Researcher: The target is a bacterial EthD domain-containing protein, with this sequence: MVKLIFCLRRKPGMSPQDFRDYWANHHAPLVQKHARALGIQRYVQSYTLPSSGFSRIADARGAPEAFDGVAELWFTSTSDMKERGATEEGRAAGRALLEDEARFIDLARSPLWISEEKEFL

The starting nanobody, numbered sequentially along its chain, is: EVQLLESGGGLVQPGGSLRLSCAASGRTAFLSVWAWFRQAPGKERELVSEIVLGKSPTYADSVKGRFTISRDNSKNTLYLQMNSLKPEDTAVYYCNAKIILLFGADEYWGQGTLVTVSS

Folding the sequences together gives this model.
């Protein structure tokens, strides 16, 4: 299992509420539609909670601004991801997701990467 | 889809200059890699120069200092300025562009434009 981590910042001019609504109600169905073609095994959206004292913890550490949310997507392997990217169906699915991401995500300020997990609890 | 159309090829004497253009049309918003390739008669196609979004341009050693790749975002056009041309630069020049996807890439090629460097 490998995991894609995608830390999201909303597009300039978009409210936090509009961002969350689009992500959950418009983008997530599109991810679900293409999950089989892309080999997505699990999909989780994490929404940043409003400031309620936790921002003070980040401030005390000199941390950078929090993201608006984090998407996590699990895949069987990077080899499986590569194989699906070699198919027209997989590329079409990836293209649809990229186009939709550009509608609500500030892509240049939203880092993503592939990870391995090691569970300690 | 994306369509690429090259222009600006022709016959030029050694030491001369040419500027190649590649007009992109269609779904160009997500292109992130742009390149020029060339293929001389009897040889394999080779990378000449490349722009990756957010990175400095790169050049093949054989053209470094003589060729300059650039883009005009407003016109969706890629350029190759070729100066101090040599007979060994004679080739068909191809425009290439990619959309990098999470899974794979969409790659597009132009039909090519002939550059002949000859006295």
């Amino acid at each position: 299992m490998v995991k894609l981590i995608f830390c999201l910042r909303r597009k300039p001019g978009m409210s936090p509420q509009d961002f969350r609504d689009y992500w959950a109600n418009h983008h997530a169905p599109l991810v679900q539609k293409h999950a089989r073609a892309l080999g997505i095994q699990r999909y989780v959206q994490s929404y940043t909670l409003p400031s309620s004292g936790f921002s003070r913890i980040a401030d005390a550490r000199g941390a950078p601004e929090a993201f608006d949310g984090v998407a996590e997507l699990w895949f069987t392997s990077t080899s499986d991801m590569k194989e699906r990217g070699a198919t027209e169906e997989g590329r079409a699915a990836g293209r649809a997701l990229l186009e939709d991401e550009a509608r609500f995500i500030d892509l240049a300020r939203s880092p993503l990467w592939i990870s391995e997990e090691k569970e300690f609890l | 889809e994306v369509q690429l159309l090259e222009s600006g090829g022709g016959l030029v004497q050694p030491g001369g200059s040419l500027r190649l253009s590649c007009a992109a049309s269609g779904r160009t918003a997500f292109l992130s890699v742009w390149a020029w390739f060339r293929q001389a008669p009897g040889k394999e196609r080779e990378l000449v120069s490349e722009i990756v979004l957010g990175k400095s341009p790169t050049y093949a050693d054989s053209v470094k200092g003589r060729f300059t790749i650039s883009r005009d975002n407003s016109k969706n056009t890629l350029y190759l300025q070729m100066n101090s041309l040599k007979p060994e630069d004679t080739a068909v020049y191809y425009c290439n562009a990619k959309i990098i996807l999470l899974f794979g890439a969409d790659e597009y090629w132009g039909q090519g434009t002939l550059v002949t460097v000859s006295s």

Modeller: All the structures and outcomes here are computed predictions, not measurements.

Researcher: What happens in the first step, with R27E, I99L and G104N in the binder?

Modeller: The design ranks worse. In CDR1, E27 forms a salt bridge with target R95 but sits near the like-charged E99, reversing the arginine's situation. In CDR3, L99 meets target R95 and N104 hydrogen-bonds to the target's K82 backbone. Binder F103 shifts from target L38 and F75 toward T78 and K82, which may outweigh those gains.

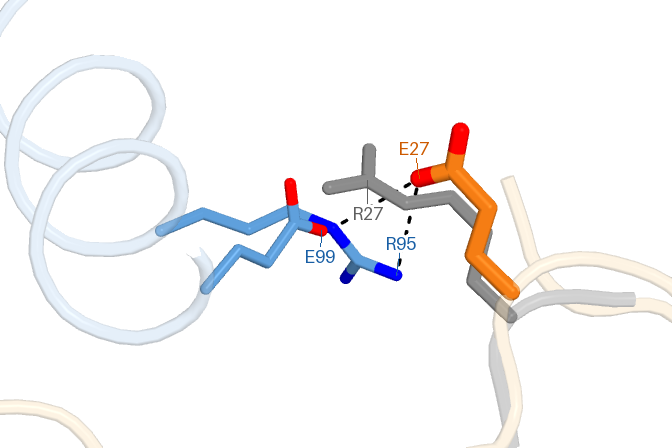
R27E beside target R95 and E99, with the old side chain gray, the new one orange and target residues blue. Only one of the repeated predictions is pictured each time, with dashes for its possible hydrogen bonds; the text counts only contacts that most of the models share.

Researcher: What about F103D on the starting design?

Modeller: It is strongly disfavored. F103 lies against the target's hydrophobic L38, F75 and M81. Aspartate gains a backbone hydrogen bond with target G85 but loses F75, and burying a charge among these nonpolar residues is probably costly.

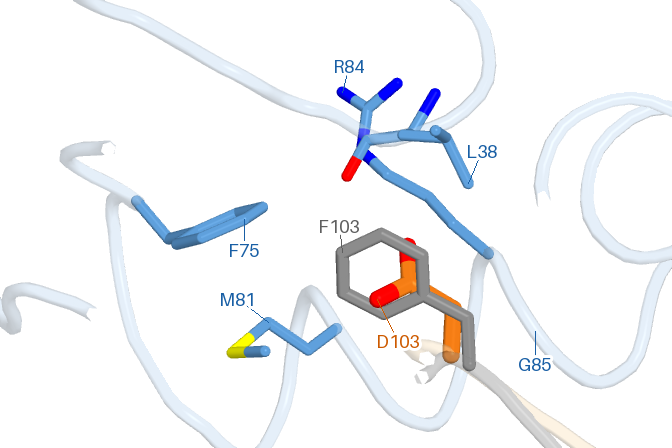
F103D with target L38, F75, M81, R84 and G85.

Researcher: And F103A, G104D and D106N together?

Modeller: That ranks far worse, and no reliable binding pose emerges. Alanine removes the ring from the hydrophobic patch, aspartate adds charge near target G85, and asparagine removes the charge that paired with target R91 and R95. Any could contribute.

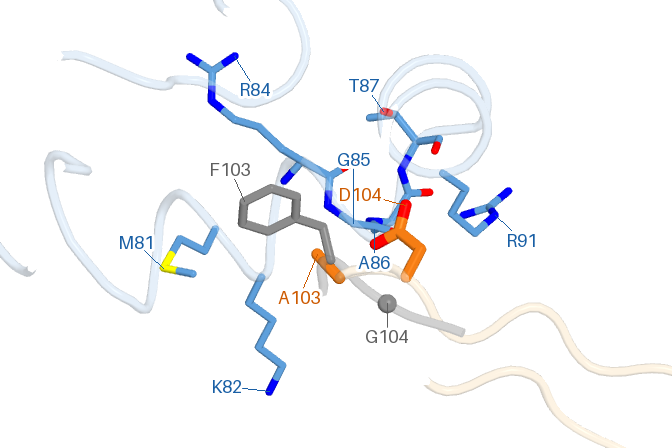
F103A and G104D overlaid on the earlier pose, near target M81, G85 and R91.

Researcher: How does R27D fare alone?

Modeller: It ranks about the same, so the starting design stays. Aspartate gives up the salt bridge to target E99 and only grazes R95, but it also ends the repulsion between the two arginines. Those effects may cancel.

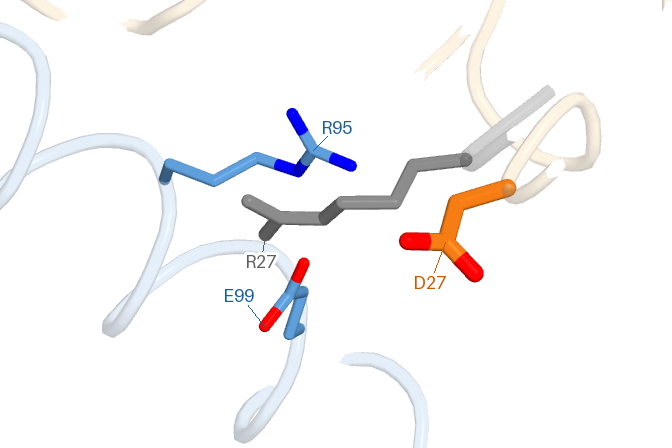
R27D with target R95 and E99.

Researcher: Suppose CDR3 takes I99V, L102E and F103L.

Modeller: The calculation strongly disfavors that and cannot place the binder with confidence. I99 only brushed target L98, whereas L102 rested against target L4. A glutamate in that nonpolar spot is a plausible cause, though it is not separated from the other mutations.

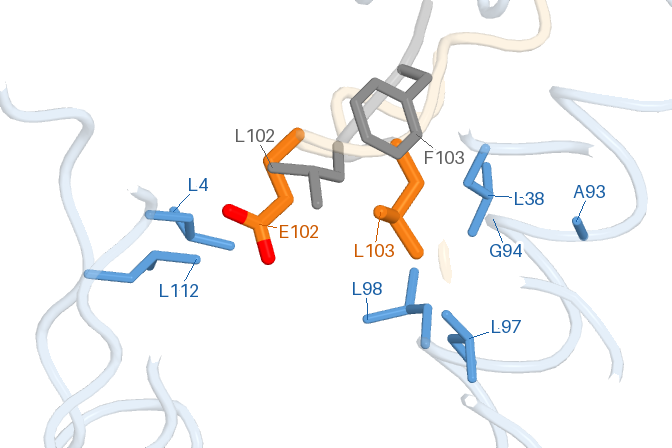
F103L and L102E overlaid on the earlier pose, near target L4, L38 and L98.

Researcher: What do F30Y, F103Y and D106G do?

Modeller: They rank far worse, without a dependable pose. In CDR1, F30 covered target L98, E99 and A102. Both rings now carry hydroxyls that may lack partners, and glycine cannot make the salt bridges of D106.

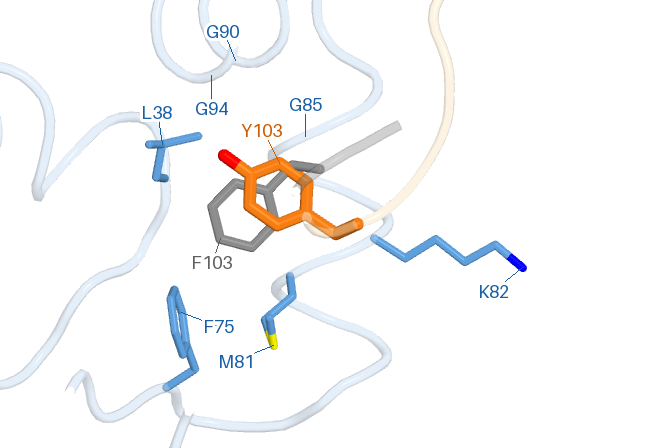
F103Y with target L38, F75, M81 and G85.

Researcher: And F30N by itself?

Modeller: It is expected to be a weaker binder. Asparagine keeps target L98 but loses E99 and A102, suggesting that a small polar side chain cannot cover this stretch of helix as the ring does.

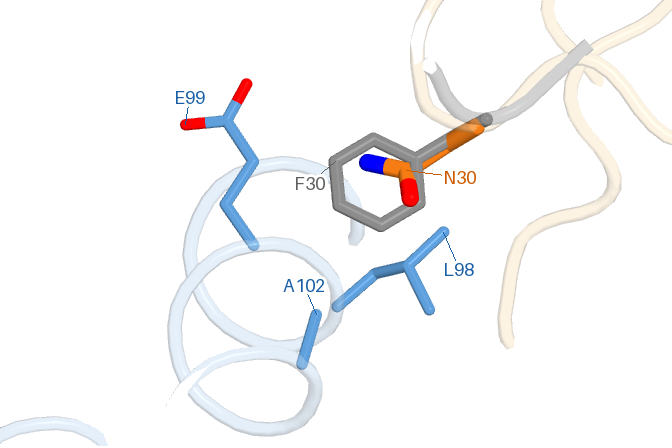
F30N with target L98, E99 and A102.

Researcher: How about combining R27D, F30L and F103M?

Modeller: The combination is disfavored. D27 has no lasting contact, L30 misses target A102, and M103 retains only target M81. Since R27D alone makes little difference, the reduced hydrophobic contact is the likelier explanation.

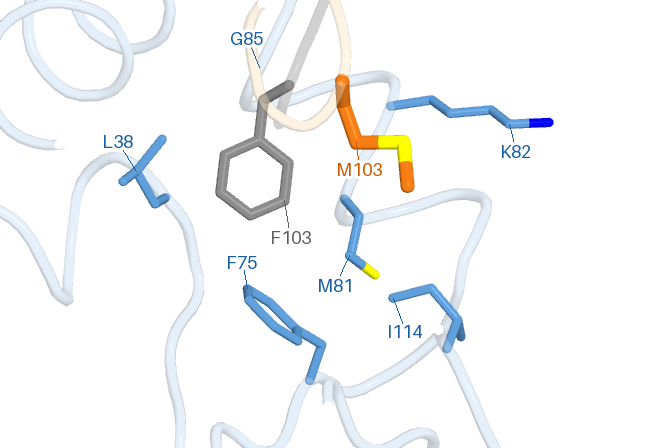
F103M with target L38, F75 and M81.

Researcher: What does D106A give?

Modeller: It ranks worse. The aspartate formed salt bridges with target R91 and R95, while alanine makes no consistent contact. A negative charge appears useful opposite these arginines.

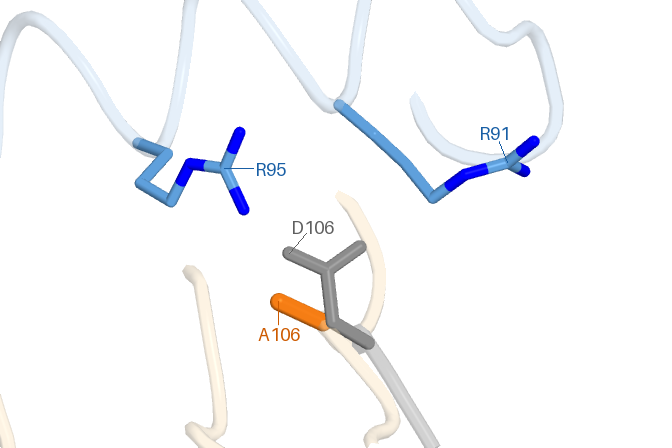
D106A with target R91 and R95.

Researcher: And F103L on its own?

Modeller: It is expected to be a stronger binder and becomes the best design so far. Leucine keeps target L38 and M81 but lets go of F75, and binder L102 loses target L4. The contacts do not explain the gain; leucine's shape may simply fit more comfortably.

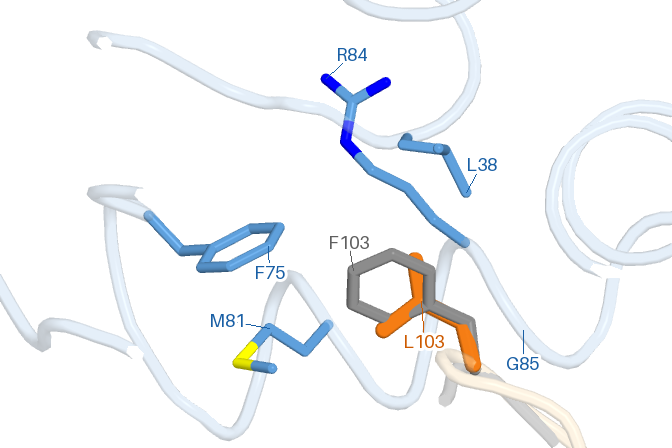
F103L with target L38, F75, M81, R84 and G85.

Researcher: With L103 in place, what do R27W, I99T and A105E do?

Modeller: They are favored, and all three carry forward in the best design so far. In the L103 design, R27 only skims target E99, whereas W27 lies against R95 and E99 and hydrogen-bonds to E99. Positions 99 and 105 still just brush target L98 and R91, respectively. Tryptophan's broad ring makes the visible difference, but no variant isolates its effect.

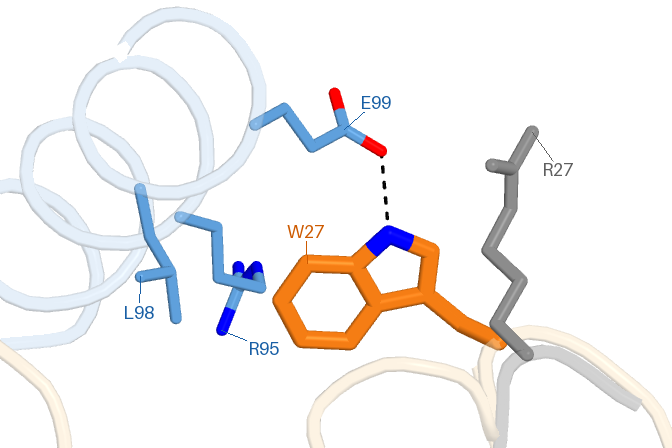
R27W with target R95, L98 and E99.

Researcher: What follows from adding F30M, L101Y and L103K?

Modeller: The design ranks far worse and has no trustworthy pose. It loses the ring at 30, enlarges the CDR3 residue that rested against target R91 and R95, and puts a charge where leucine met target L38 and M81. Their effects cannot be separated.

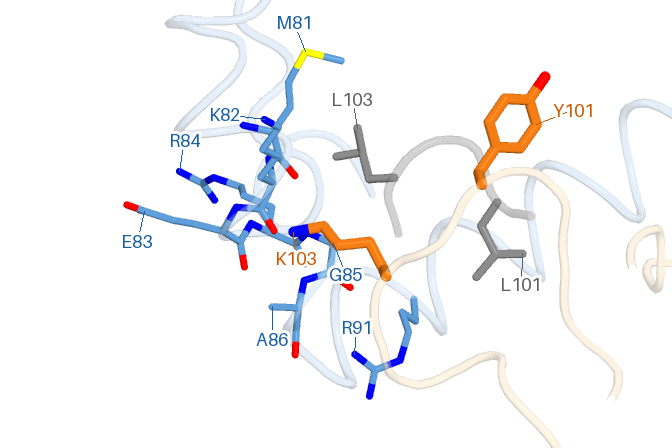
L101Y and L103K overlaid on the earlier pose, near target M81, G85 and R91.

Researcher: And L101A, L103F and D106N?

Modeller: These are heavily disfavored, with the binder's placement again uncertain. Besides restoring the ring at 103, they shorten L101 and neutralize D106, which may loosen both the nonpolar and the electrostatic hold on target R91 and R95.

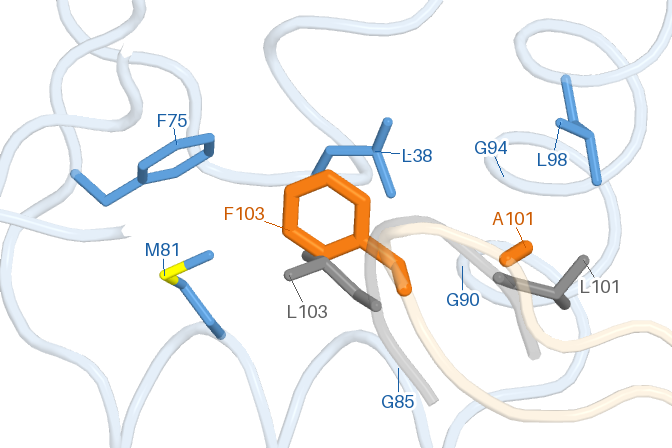
L103F and L101A with target L38, F75, M81, G94 and L98.

Researcher: What about I100E in CDR3?

Modeller: It ranks far worse, and no convincing pose is found. I100 had only glancing contact with target L98, so the contacts do not account for this. The isoleucine may help shape the loop.

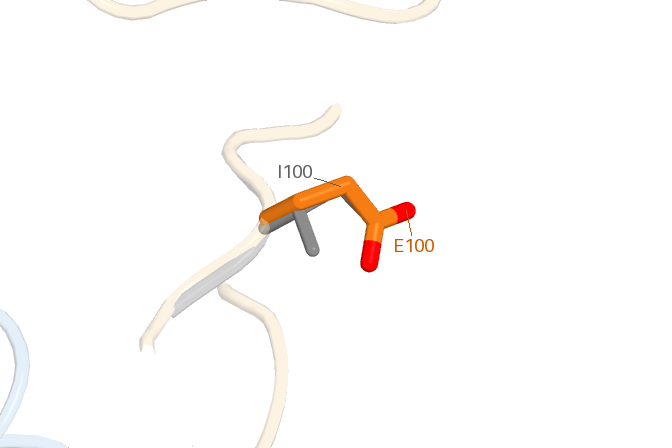
I100E, with no target residue close enough to be drawn.

Researcher: How does L103F alone compare with the best design so far?

Modeller: It is expected to be a weaker binder. The ring regains target F75 and adds a backbone hydrogen bond with G85, while binder L101 and L102 pick up target G94 and L4. The calculation prefers leucine in both backgrounds, so more contact need not mean a better fit.

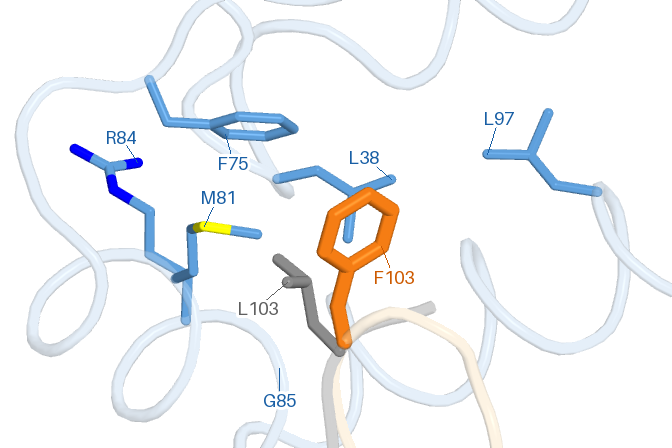
L103F with target L38, F75, M81 and G85.

Researcher: What if the mutations are F30I, L101Y and L103I?

Modeller: That is strongly disfavored. I30 keeps only target L98. Y101 trades target R91 for G94 and L98, and I103 adds target F75 and R84. The lost coverage at 30 may matter, though either CDR3 mutation could also fit poorly.

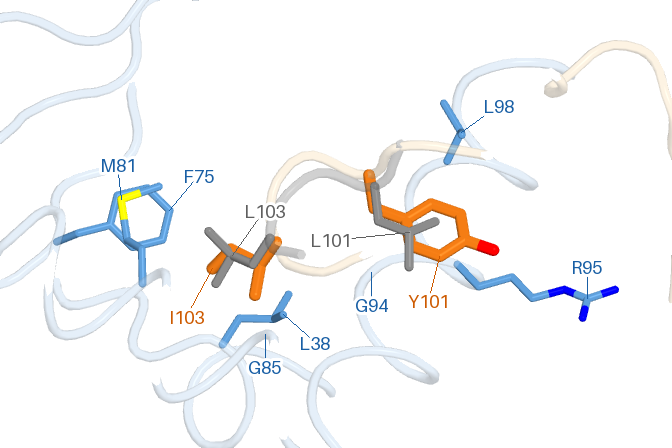
L103I and L101Y with target L38, F75, M81, R95 and L98.

Researcher: And G104E?

Modeller: It ranks far worse. Glycine just grazed target G85, while glutamate contacts G85 and A86 and forms a salt bridge with R91. However, binder L103 leaves target L38 and picks up K82. Step one shows a similar shift with N104, so a side chain here may pull the loop out of position.

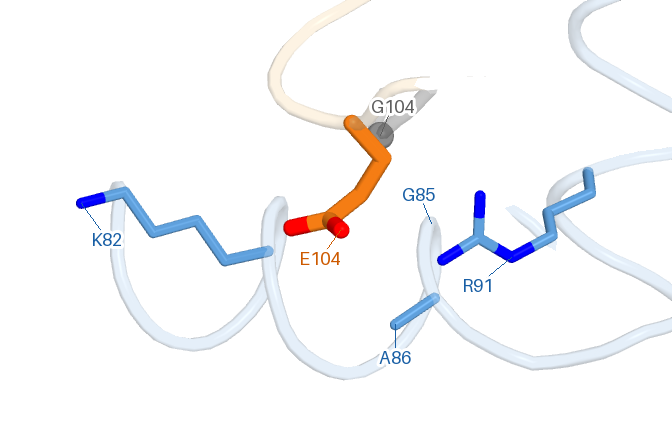
G104E with target K82, G85, A86 and R91.

Researcher: How does F30L do alone?

Modeller: It is expected to be a much weaker binder. Leucine holds target L98 and E99 but misses A102. Binder L102 regains target L4, yet W27 loses target R95 and D106 loses its salt bridge to R91. The ring may help position the wider interface.

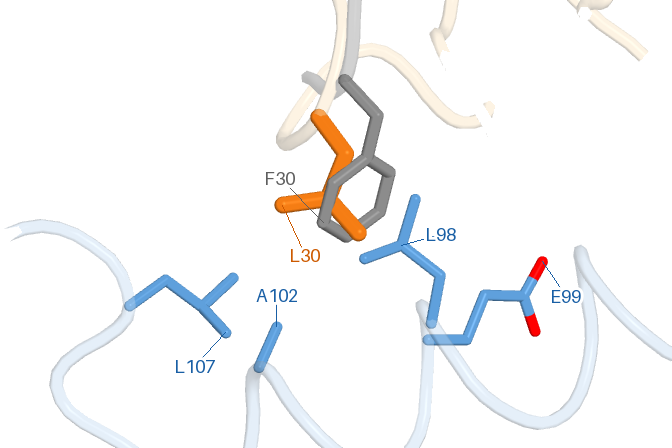
F30L with target L98, E99, A102 and L107.

Researcher: And L101R?

Modeller: The calculation strongly disfavors it and settles on no reliable pose. Leucine lay against target R91 and R95, presumably along their nonpolar stems. Another arginine there would probably be repelled.

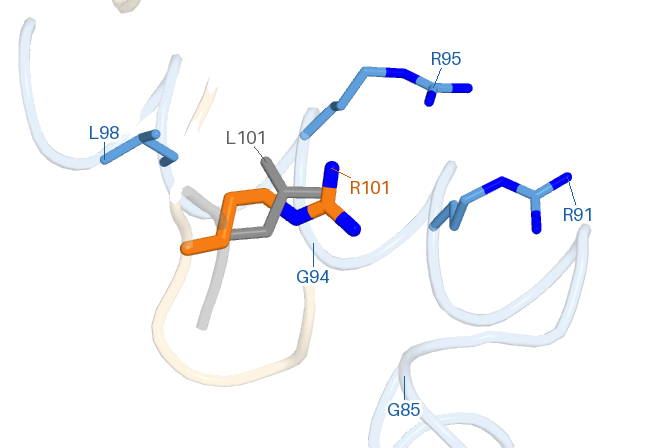
L101R with target G85, R91, G94, R95 and L98.

Researcher: Which design is best overall?

Modeller: It is the one carrying R27W, I99T, F103L and A105E, which ranks better than the start and has a moderately confident predicted interface: EVQLLESGGGLVQPGGSLRLSCAASGWTAFLSVWAWFRQAPGKERELVSEIVLGKSPTYADSVKGRFTISRDNSKNTLYLQMNSLKPEDTAVYYCNAKTILLLGEDEYWGQGTLVTVSS

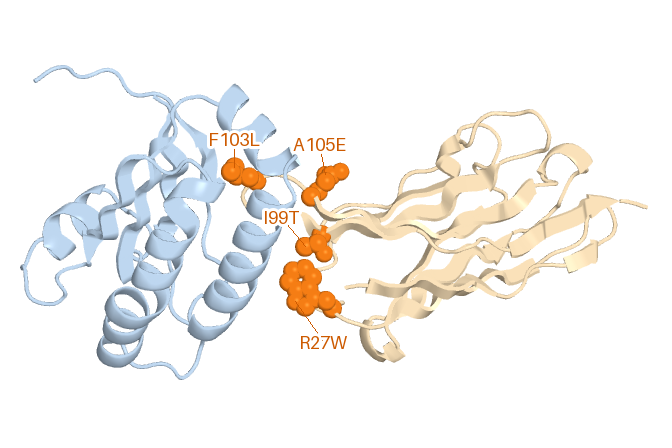
The final complex, with the target pale blue, the binder pale orange and side chains that differ from the start as orange spheres.

Researcher: So what does this target want from a binder?

Modeller: The predictions favor an interface carried by binder positions 27, 30, 101, 103 and 106. They prefer leucine at 103 against target L38 and M81, and phenylalanine at 30 across target L98, E99 and A102. Target R91 and R95 suit a nonpolar leucine at 101 and a negative aspartate at 106. Tryptophan at 27 lies against target R95 and E99, though it is favored only as part of a combination.

They also favor keeping I100 and G104, despite their minimal contacts. They disfavor charge at 100, 101, 103 or 104, smaller side chains at 30, and removing the charge at 106. Extra contacts, even a salt bridge, do not appear to help when they displace the binder's hydrophobic residues.